The starting design is a 75-residue minibinder that lays its second and third helices against an rRNA adenine methyltransferase from a Chloroflexota bacterium. All structures and binding effects described here are computed, not measured, and may be mistaken.

Target sequence, possibly a single domain: MWAPYQATTYRAALAMLQAGWHVLDIGAGDLRFARQAAALGCRVTAVEIQPGLAAGPPQGVTVIAADAREWPFPPGIDAAVLLMRHCAFYPLVVRKLRQGGCPRLITNARWGLHVECVPLGPGEPFGAVSIGWWACVRCGEAGFQPGDPDALTASVMEHVSNVEGCPACSS

Starting design: NEIEEIREELKKKFKQVLKELKEKASGKDENLVKTLDKIEDFMFVRGNIFENFDVADSIRAYDMLEALQKALERL

Modelled complex:
Amino acid sequence: MWAPYQATTYRAALAMLQAGWHVLDIGAGDLRFARQAAALGCRVTAVEIQPGLAAGPPQGVTVIAADAREWPFPPGIDAAVLLMRHCAFYPLVVRKLRQGGCPRLITNARWGLHVECVPLGPGEPFGAVSIGWWACVRCGEAGFQPGDPDALTASVMEHVSNVEGCPACSS
Amino acid sequence: NEIEEIREELKKKFKQVLKELKEKASGKDENLVKTLDKIEDFMFVRGNIFENFDVADSIRAYDMLEALQKALERL
Repeated sequence: MWAPYQATTYRAALAMLQAGWHVLDIGAGDLRFARQAAALGCRVTAVEIQPGLAAGPPQGVTVIAADAREWPFPPGIDAAVLLMRHCAFYPLVVRKLRQGGCPRLITNARWGLHVECVPLGPGEPFGAVSIGWWACVRCGEAGFQPGDPDALTASVMEHVSNVEGCPACSS
Repeated sequence: NEIEEIREELKKKFKQVLKELKEKASGKDENLVKTLDKIEDFMFVRGNIFENFDVADSIRAYDMLEALQKALERL
């Protein structure tokens, strides 16, 4: 992990939140992100296996000392946040969020540094992507579909298709 | 300058990965070679992501490089 990008990561993720949302902060660490999300007017549930104990939870933050892989996610999550690069349990997080009806995941787990908002409804079928960047909703794998060279535009180069049934999942 | 060093390193790595992908595709899938040529042109000439290169550009460039390196491993 390259430390100079941490402030950019938090800023990008915070920009995707709306006041009044119930936010699930997965792997909340020292609660730096959760505090800022609460300051924006969100109600935050912060899941961290080893939370700090020096003071009580910040206002607007409920702290759950648990392993996010084991703890059942609450209903009514408007946005989940997973800021763990190359998170090995990303597919488990997505399954649990989908089961609970969470509409979106704010994460950098599918990309090395990029923070994005992943819609958790069904992804576009991988076979329907004719050209461009893609990232799998279910497993977090990313790639590029080379397609027809004459179809490659600036718009295609900047777009990422959220897919289901990618080559890594189907193999 | 740290961002300048990152820019030059990424530029070099992109050129190498694209060269290797084109070499593996050549004689087998000429449409892929043409697509890779257009990606390279977009990145270095027409769209030139390395011109006025900042932190946001470096994030996008690292992620694109990772995706292309994985594509190379699959060929």

Helix 2 follows the target from Phe144 to Met157. Helix 3 crosses target Tyr5, the loop from Trp111 to His114, and the strands bearing Trp133 and Glu141. Each mutant is compared with the parent sequence, the best design up to that point, and its substitutions carry forward only if it replaces that parent.

## Mutant 1

Phenylalanine 42 changes to isoleucine, aspartate 63 to asparagine and methionine 64 to isoleucine. Phe42 rests on target Ala154 and Met157, Asp63 hydrogen-bonds to the target backbone from Gly112 to His114, and Met64 touches target Trp133. The combination is predicted to diminish binding. No reliable pose emerges, but asparagine may suit the loop's backbone amides less well than a carboxylate does.

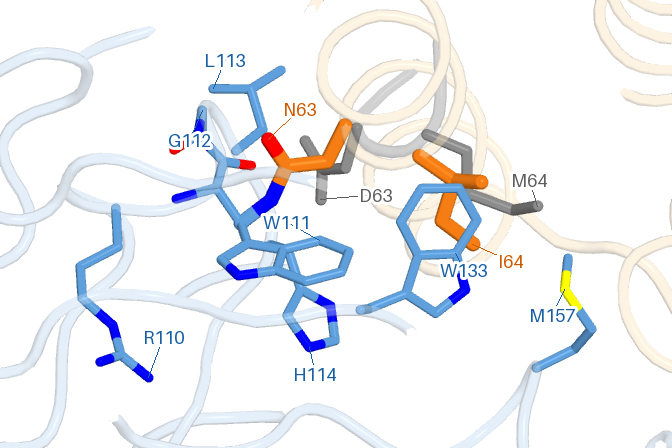
Aspartate 63 to asparagine and methionine 64 to isoleucine near target His114 and Trp133, with old side chains gray, new ones orange and target residues blue. Dashes in these pictures mark polar contacts in a single prediction; only those that persist from model to model count as bonds in the text.

## Mutant 2

Aspartate 63 to asparagine recurs with lysine 34 to arginine and lysine 38 to glutamine. Both lysines touch target Pro149, and Lys38 pairs with target Asp150. Predicted binding diminishes, and the binder's placement is uncertain. Suspicion falls on the repeated asparagine, though losing the salt bridge could also matter.

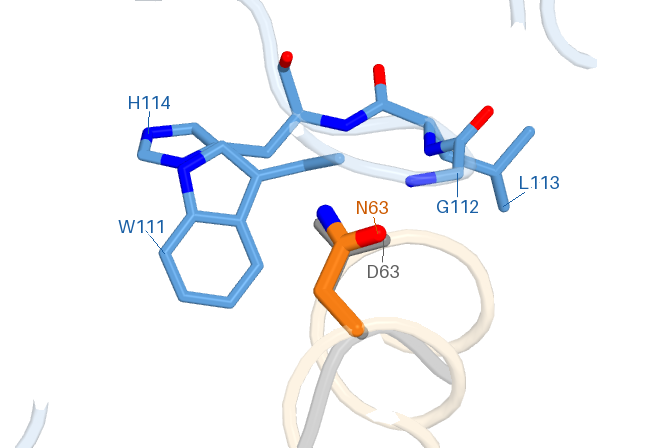
Aspartate 63 to asparagine, overlaid on the parent pose beside target Trp111 to His114.

## Mutant 3

The substitutions are threonine 35 to valine, serine 58 to isoleucine and alanine 67 to histidine. Thr35 and Ser58 hydrogen-bond to target Gly147 and Tyr5 respectively, while Ala67 meets target Trp133 and Gly143. This set is expected to diminish binding. Without a dependable pose, lost hydroxyls and crowding by histidine remain only possible causes.

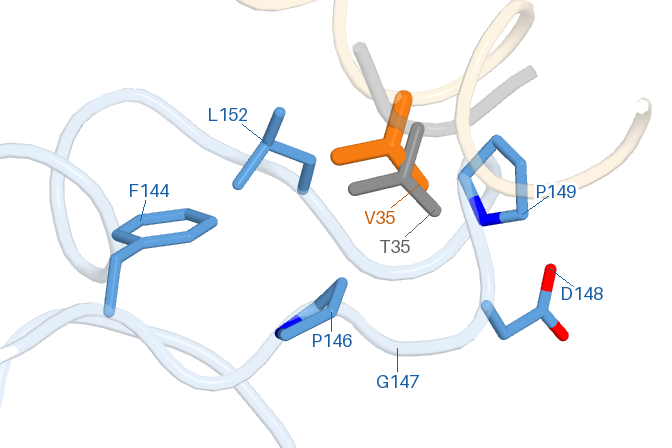
Threonine 35 to valine near target Phe144 and Gly147.

## Mutant 4

Lysine 38 to leucine and aspartate 63 to methionine replace the partners of target Asp150 and the Gly112 loop. Modelled binding diminishes, with no convincing placement. A likely reason is that neither hydrophobic side chain can reproduce the original polar bonds.

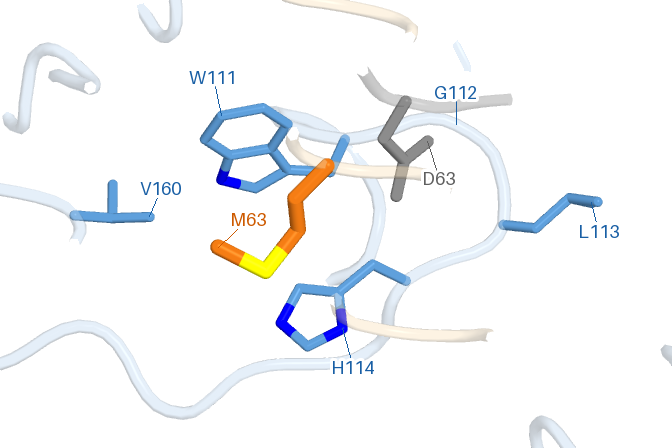
Aspartate 63 to methionine beside target Trp111 and His114.

## Mutant 5

Methionine 64 changes to arginine and alanine 67 to valine, both at sites touching target Trp133. The pair is predicted to boost binding greatly, and this mutant becomes the parent sequence. Arg64 stays against Trp133 and hydrogen-bonds to the backbone of target Met157, while Val67 adds target Ala142 to its contacts. Arginine probably supplies both a stem for packing and a polar tip, and valine a snugger fit against the strand.

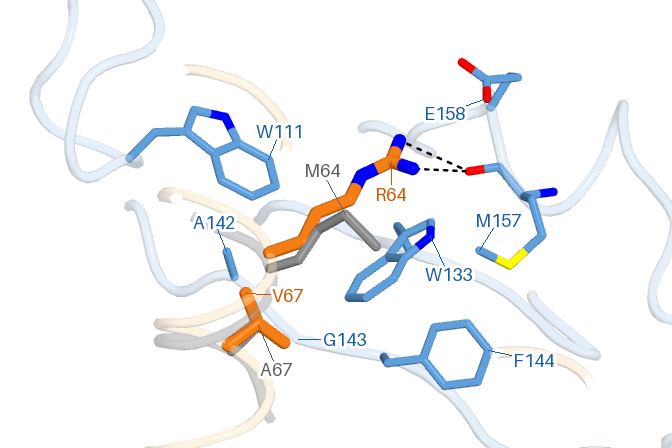
Methionine 64 to arginine and alanine 67 to valine around target Trp133, Ala142 and Met157.

## Mutant 6

Arginine 46 to methionine and isoleucine 49 to glutamate alter sites without stable target contacts, while valine 67 to alanine alters one touching target Trp133, Ala142 and Gly143. Predicted binding diminishes sharply. Ala67 retains only Trp133, suggesting that valine's extra carbons matter, although the other substitutions could disturb the binder's fold.

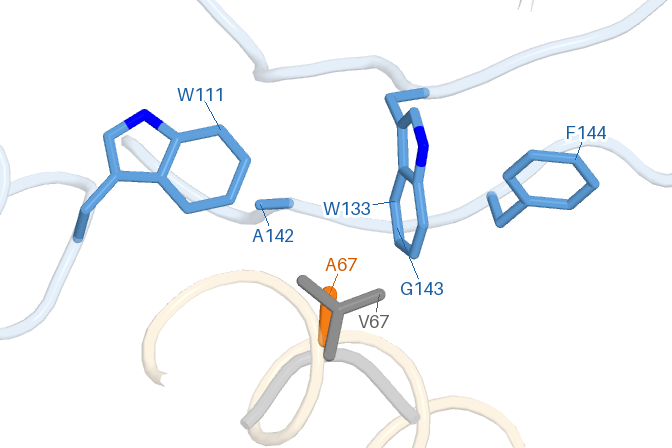
Valine 67 to alanine facing target Trp133, Ala142 and Gly143.

## Mutant 7

This mutant combines isoleucine 59 to tyrosine, aspartate 63 to isoleucine and arginine 64 to methionine. Ile59 touches target Tyr5, Leu113 and His114, and the other two bond to the target backbone. Binding is predicted to diminish. The binder shifts, bringing Tyr59 and Ile63 onto target Trp111, plausibly because positions 63 and 64 lose their hydrogen bonds.

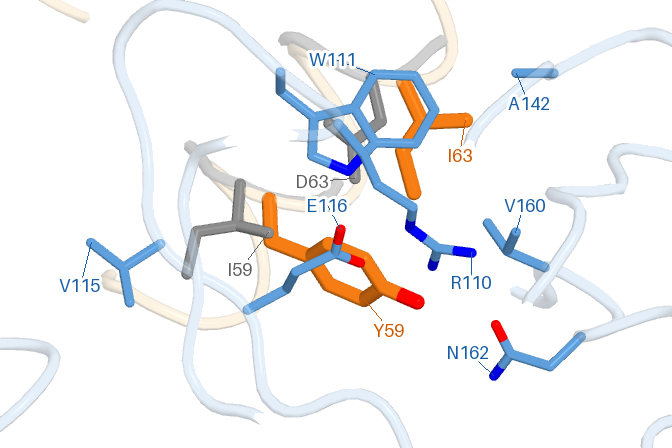
Isoleucine 59 to tyrosine and aspartate 63 to isoleucine near target Trp111 and Glu116, with the parent overlaid on the new pose.

## Mutant 8

Glutamate 5 changes to arginine, tyrosine 62 to tryptophan and arginine 64 to alanine. Glu5 has no lasting target partner, whereas Tyr62 hydrogen-bonds to target Arg85 and Arg64 to target Met157. Computed binding diminishes. Trp62 and Ala64 still touch the target, but both hydrogen bonds vanish, which may explain the decline.

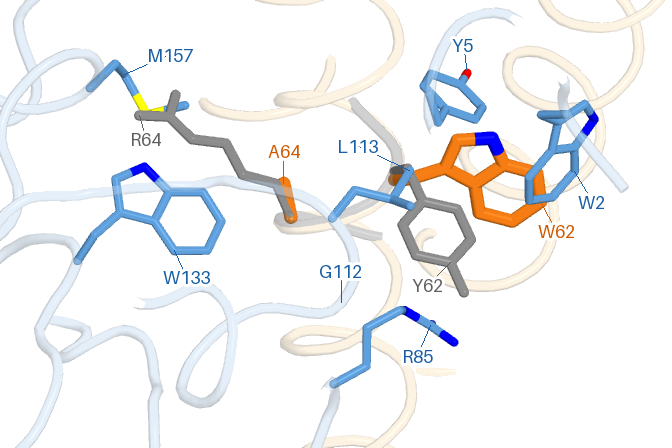
Tyrosine 62 to tryptophan and arginine 64 to alanine near target Arg85, Trp133 and Met157.

## Mutant 9

Leucine 32 to histidine and phenylalanine 42 to glutamine accompany aspartate 63 to asparagine. The original residues contact target Pro146, the patch around Ala154 and the Gly112 loop, respectively. The substitutions are predicted to diminish binding severely. His32 only grazes Pro146, Gln42 keeps only target Met157, and Asn63 loses the loop hydrogen bonds, so both helices appear to loosen.

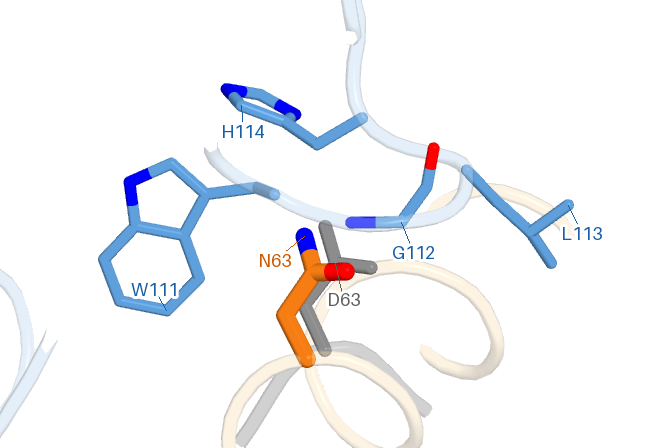
Aspartate 63 to asparagine beside target Trp111 to His114.

## Mutant 10

Here glutamate 9 changes to valine, lysine 38 to tryptophan and aspartate 63 to lysine. Their target partners include Trp2, Asp150 and the Gly112 loop, respectively. Expected binding diminishes greatly, and the pose is unresolved. A positive charge at position 63 probably sits poorly against backbone amides that favor an acceptor.

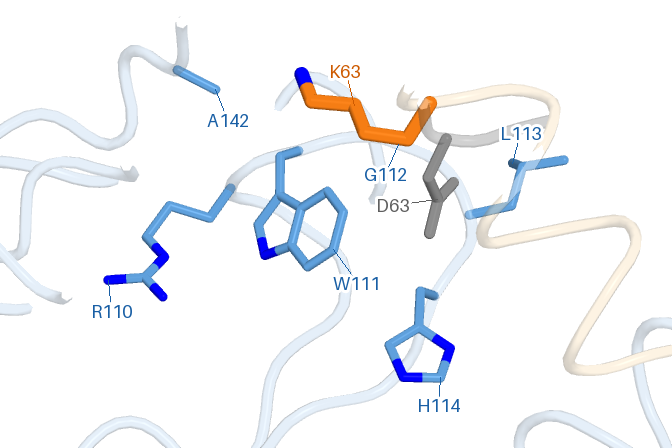
Aspartate 63 to lysine near target Trp111 and His114.

## Mutant 11

The substitutions are asparagine 31 to arginine, aspartate 63 to glutamate and leucine 68 to glutamate, at sites contacting target Gly147, the Gly112 loop and Trp133, respectively. They are predicted to diminish binding. In a shifted pose, Arg31 still bonds to Gly147, but Glu63 merely touches target Leu113. Charge alone seems insufficient there, and Glu68 may be poorly suited to lying against target Trp111 and Trp133.

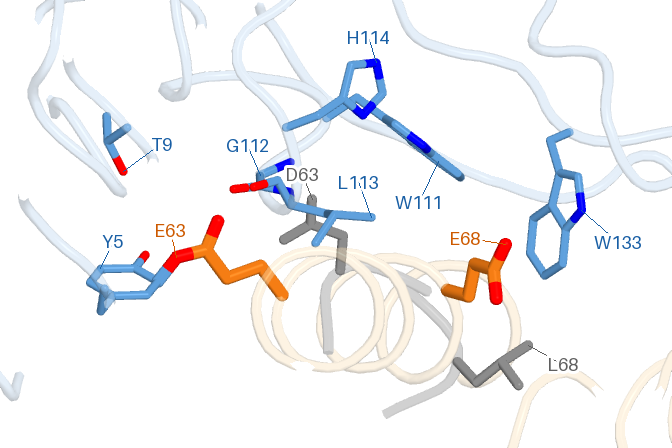
Aspartate 63 and leucine 68 to glutamate near target Leu113 and Trp133, with the parent overlaid on the new pose.

## Mutant 12

Glutamate 2 changes to aspartate, isoleucine 39 to valine and phenylalanine 42 to tyrosine. Glu2 brushes target Pro4, and the other two share target Met157. Together they boost predicted binding, giving a new parent sequence. Val39 adds target Leu152, Tyr42 keeps a ring on target Ala154 and Met157, and Asp2 makes no stable contact. Other contacts disappear, including binder Lys38's salt bridge, so the gain has no clear explanation.

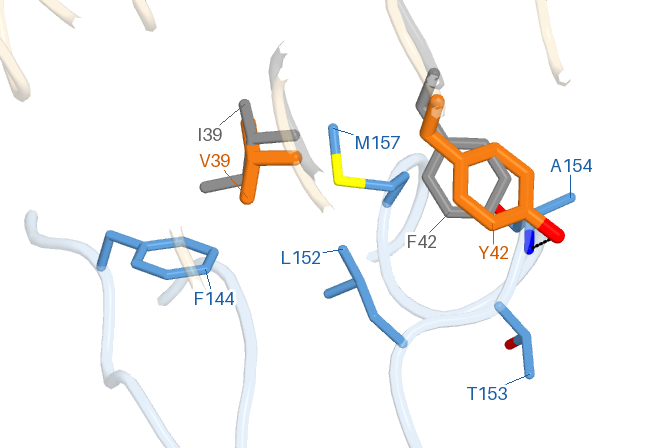
Isoleucine 39 to valine and phenylalanine 42 to tyrosine against target Leu152, Ala154 and Met157.

## Mutant 13

Glutamate 9 to phenylalanine is paired with leucine 68 to asparagine. Glu9 now lacks a regular target partner, while Leu68 leans on target Trp133. Modelled binding diminishes steeply, leaving no trustworthy pose. As in mutant 11, a polar residue may be a poor substitute for leucine beside the indole ring.

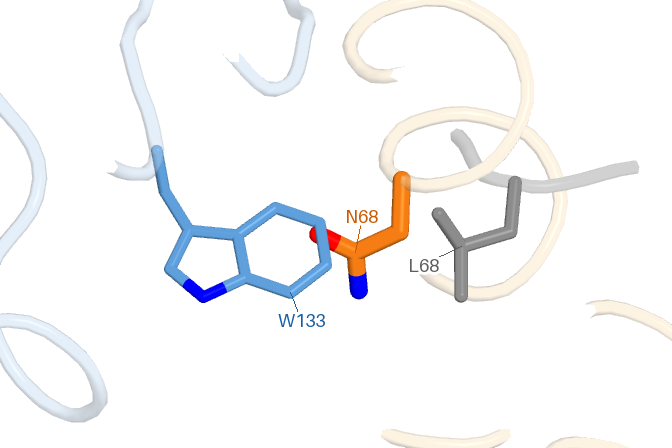
Leucine 68 to asparagine, overlaid on the parent pose beside target Trp133.

## Mutant 14

Leucine 36 and glycine 47 each change to methionine, and arginine 64 to phenylalanine. Only Arg64 consistently engages the target, at Trp133 and the backbone of Met157 and Glu158. Binding is expected to diminish. Met36 reaches target Phe144, Met47 target Glu158, and Phe64 target Trp111 and Trp133, yet this packing apparently cannot repay arginine's lost hydrogen bonds.

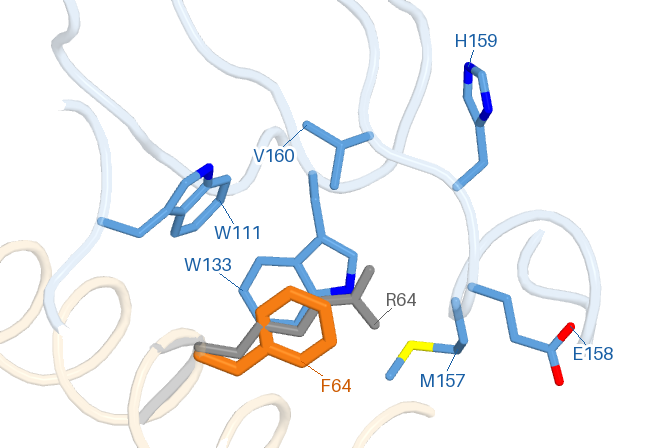
Arginine 64 to phenylalanine among target Trp111, Trp133 and Met157.

## Mutant 15

Asparagine 31 changes to glutamate, isoleucine 59 to tyrosine and tyrosine 62 to methionine. Asn31 bonds to target Gly147, Ile59 touches target Tyr5, Leu113 and His114, and Tyr62 meets target Trp2 and Leu113. The trio is predicted to boost binding and passes into the parent sequence. Glu31 trades the hydrogen bond for packing, and Met62 keeps both partners. Tyr59 reaches target Pro4 and Thr8 and bonds to Tyr5's backbone. This reach may help here, unlike tyrosine in mutant 7, because binder Asp63 and Arg64 still hold the pose.

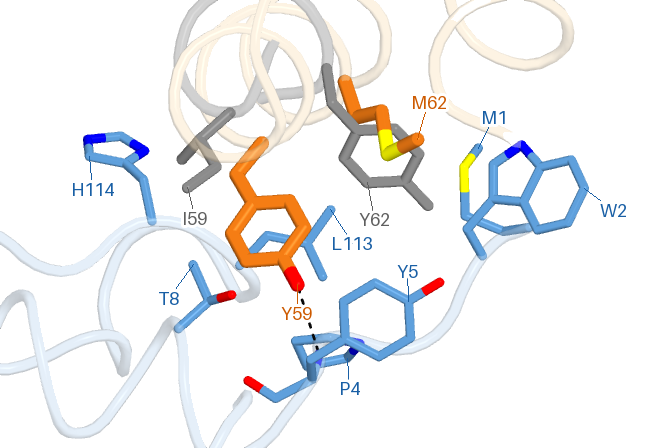
Isoleucine 59 to tyrosine and tyrosine 62 to methionine near target Trp2, Tyr5 and Leu113.

## Mutant 16

Aspartate 2 to phenylalanine, phenylalanine 14 to threonine and alanine 56 to glutamate all affect sites without persistent target contacts. Predicted binding diminishes greatly. Phe2 reaches target Trp2 and Glu56 target Thr8, which does not explain the loss. Removing Phe14 might destabilize the binder itself.

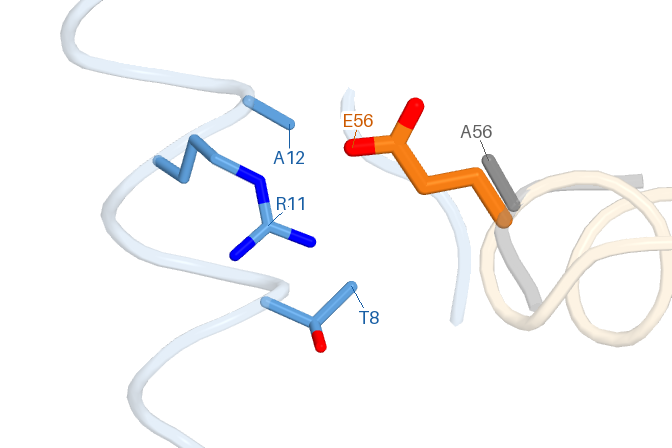
Alanine 56 to glutamate near target Thr8 and Arg11.

## Mutant 17

Threonine 35 changes to valine, valine 55 to glutamate and glutamine 69 to glutamate. Thr35 bonds to target Gly147, Val55 touches target Thr8, and Gln69 has no settled target partner. Predicted binding is essentially unchanged, so the parent sequence stays. Val35 loses the hydrogen bond while Glu55 gains one to Thr8, and these effects may cancel.

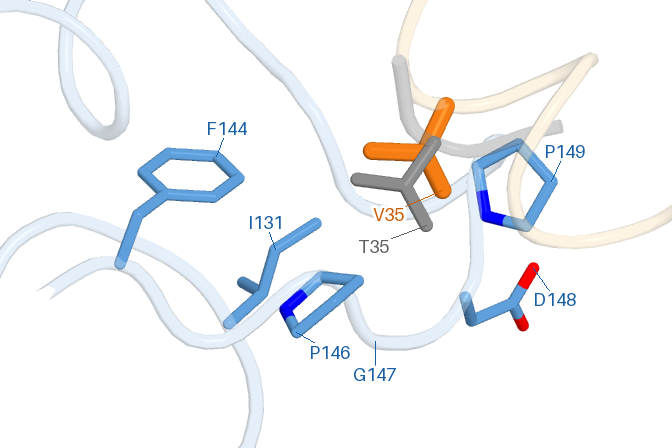
Threonine 35 to valine beside target Pro146, Gly147 and Pro149.

## What the target favors

The best design is mutant 15, which also carries the substitutions of mutants 5 and 12 and is predicted to bind far better than the starting design.

Final sequence: NDIEEIREELKKKFKQVLKELKEKASGKDEELVKTLDKVEDYMFVRGNIFENFDVADSYRAMDRLEVLQKALERL

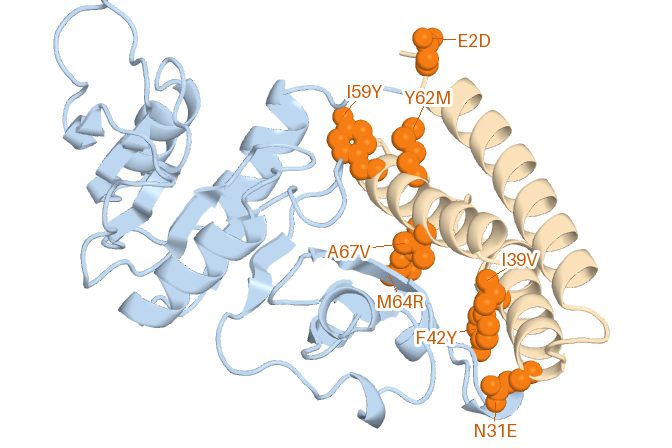
The final complex, with the target pale blue, the binder pale orange and side chains that differ from the start as orange spheres.

Because substitutions always come in groups, individual preferences are inferences. The predictions favor hydrogen bonds to the target backbone, surrounded by close packing. On helix 3, that means a short carboxylate, Asp63, at the target's Trp111 to His114 loop, and a long donor, Arg64, reaching target Met157 and Glu158. Hydrophobic Val67 and Leu68 cover target Trp133, and with these anchors in place Tyr59 can extend to target Tyr5. On helix 2, the predictions favor aliphatic Val39 and aromatic Tyr42 on the patch around target Leu152 and Met157, while the salt bridge to target Asp150 appears dispensable.

They disfavor replacing binder Asp63, even with asparagine or glutamate, exchanging Arg64 for a nonpolar residue, shrinking Val67, making position 68 polar or removing the ring at position 42. Added contacts elsewhere are no assurance of stronger predicted binding.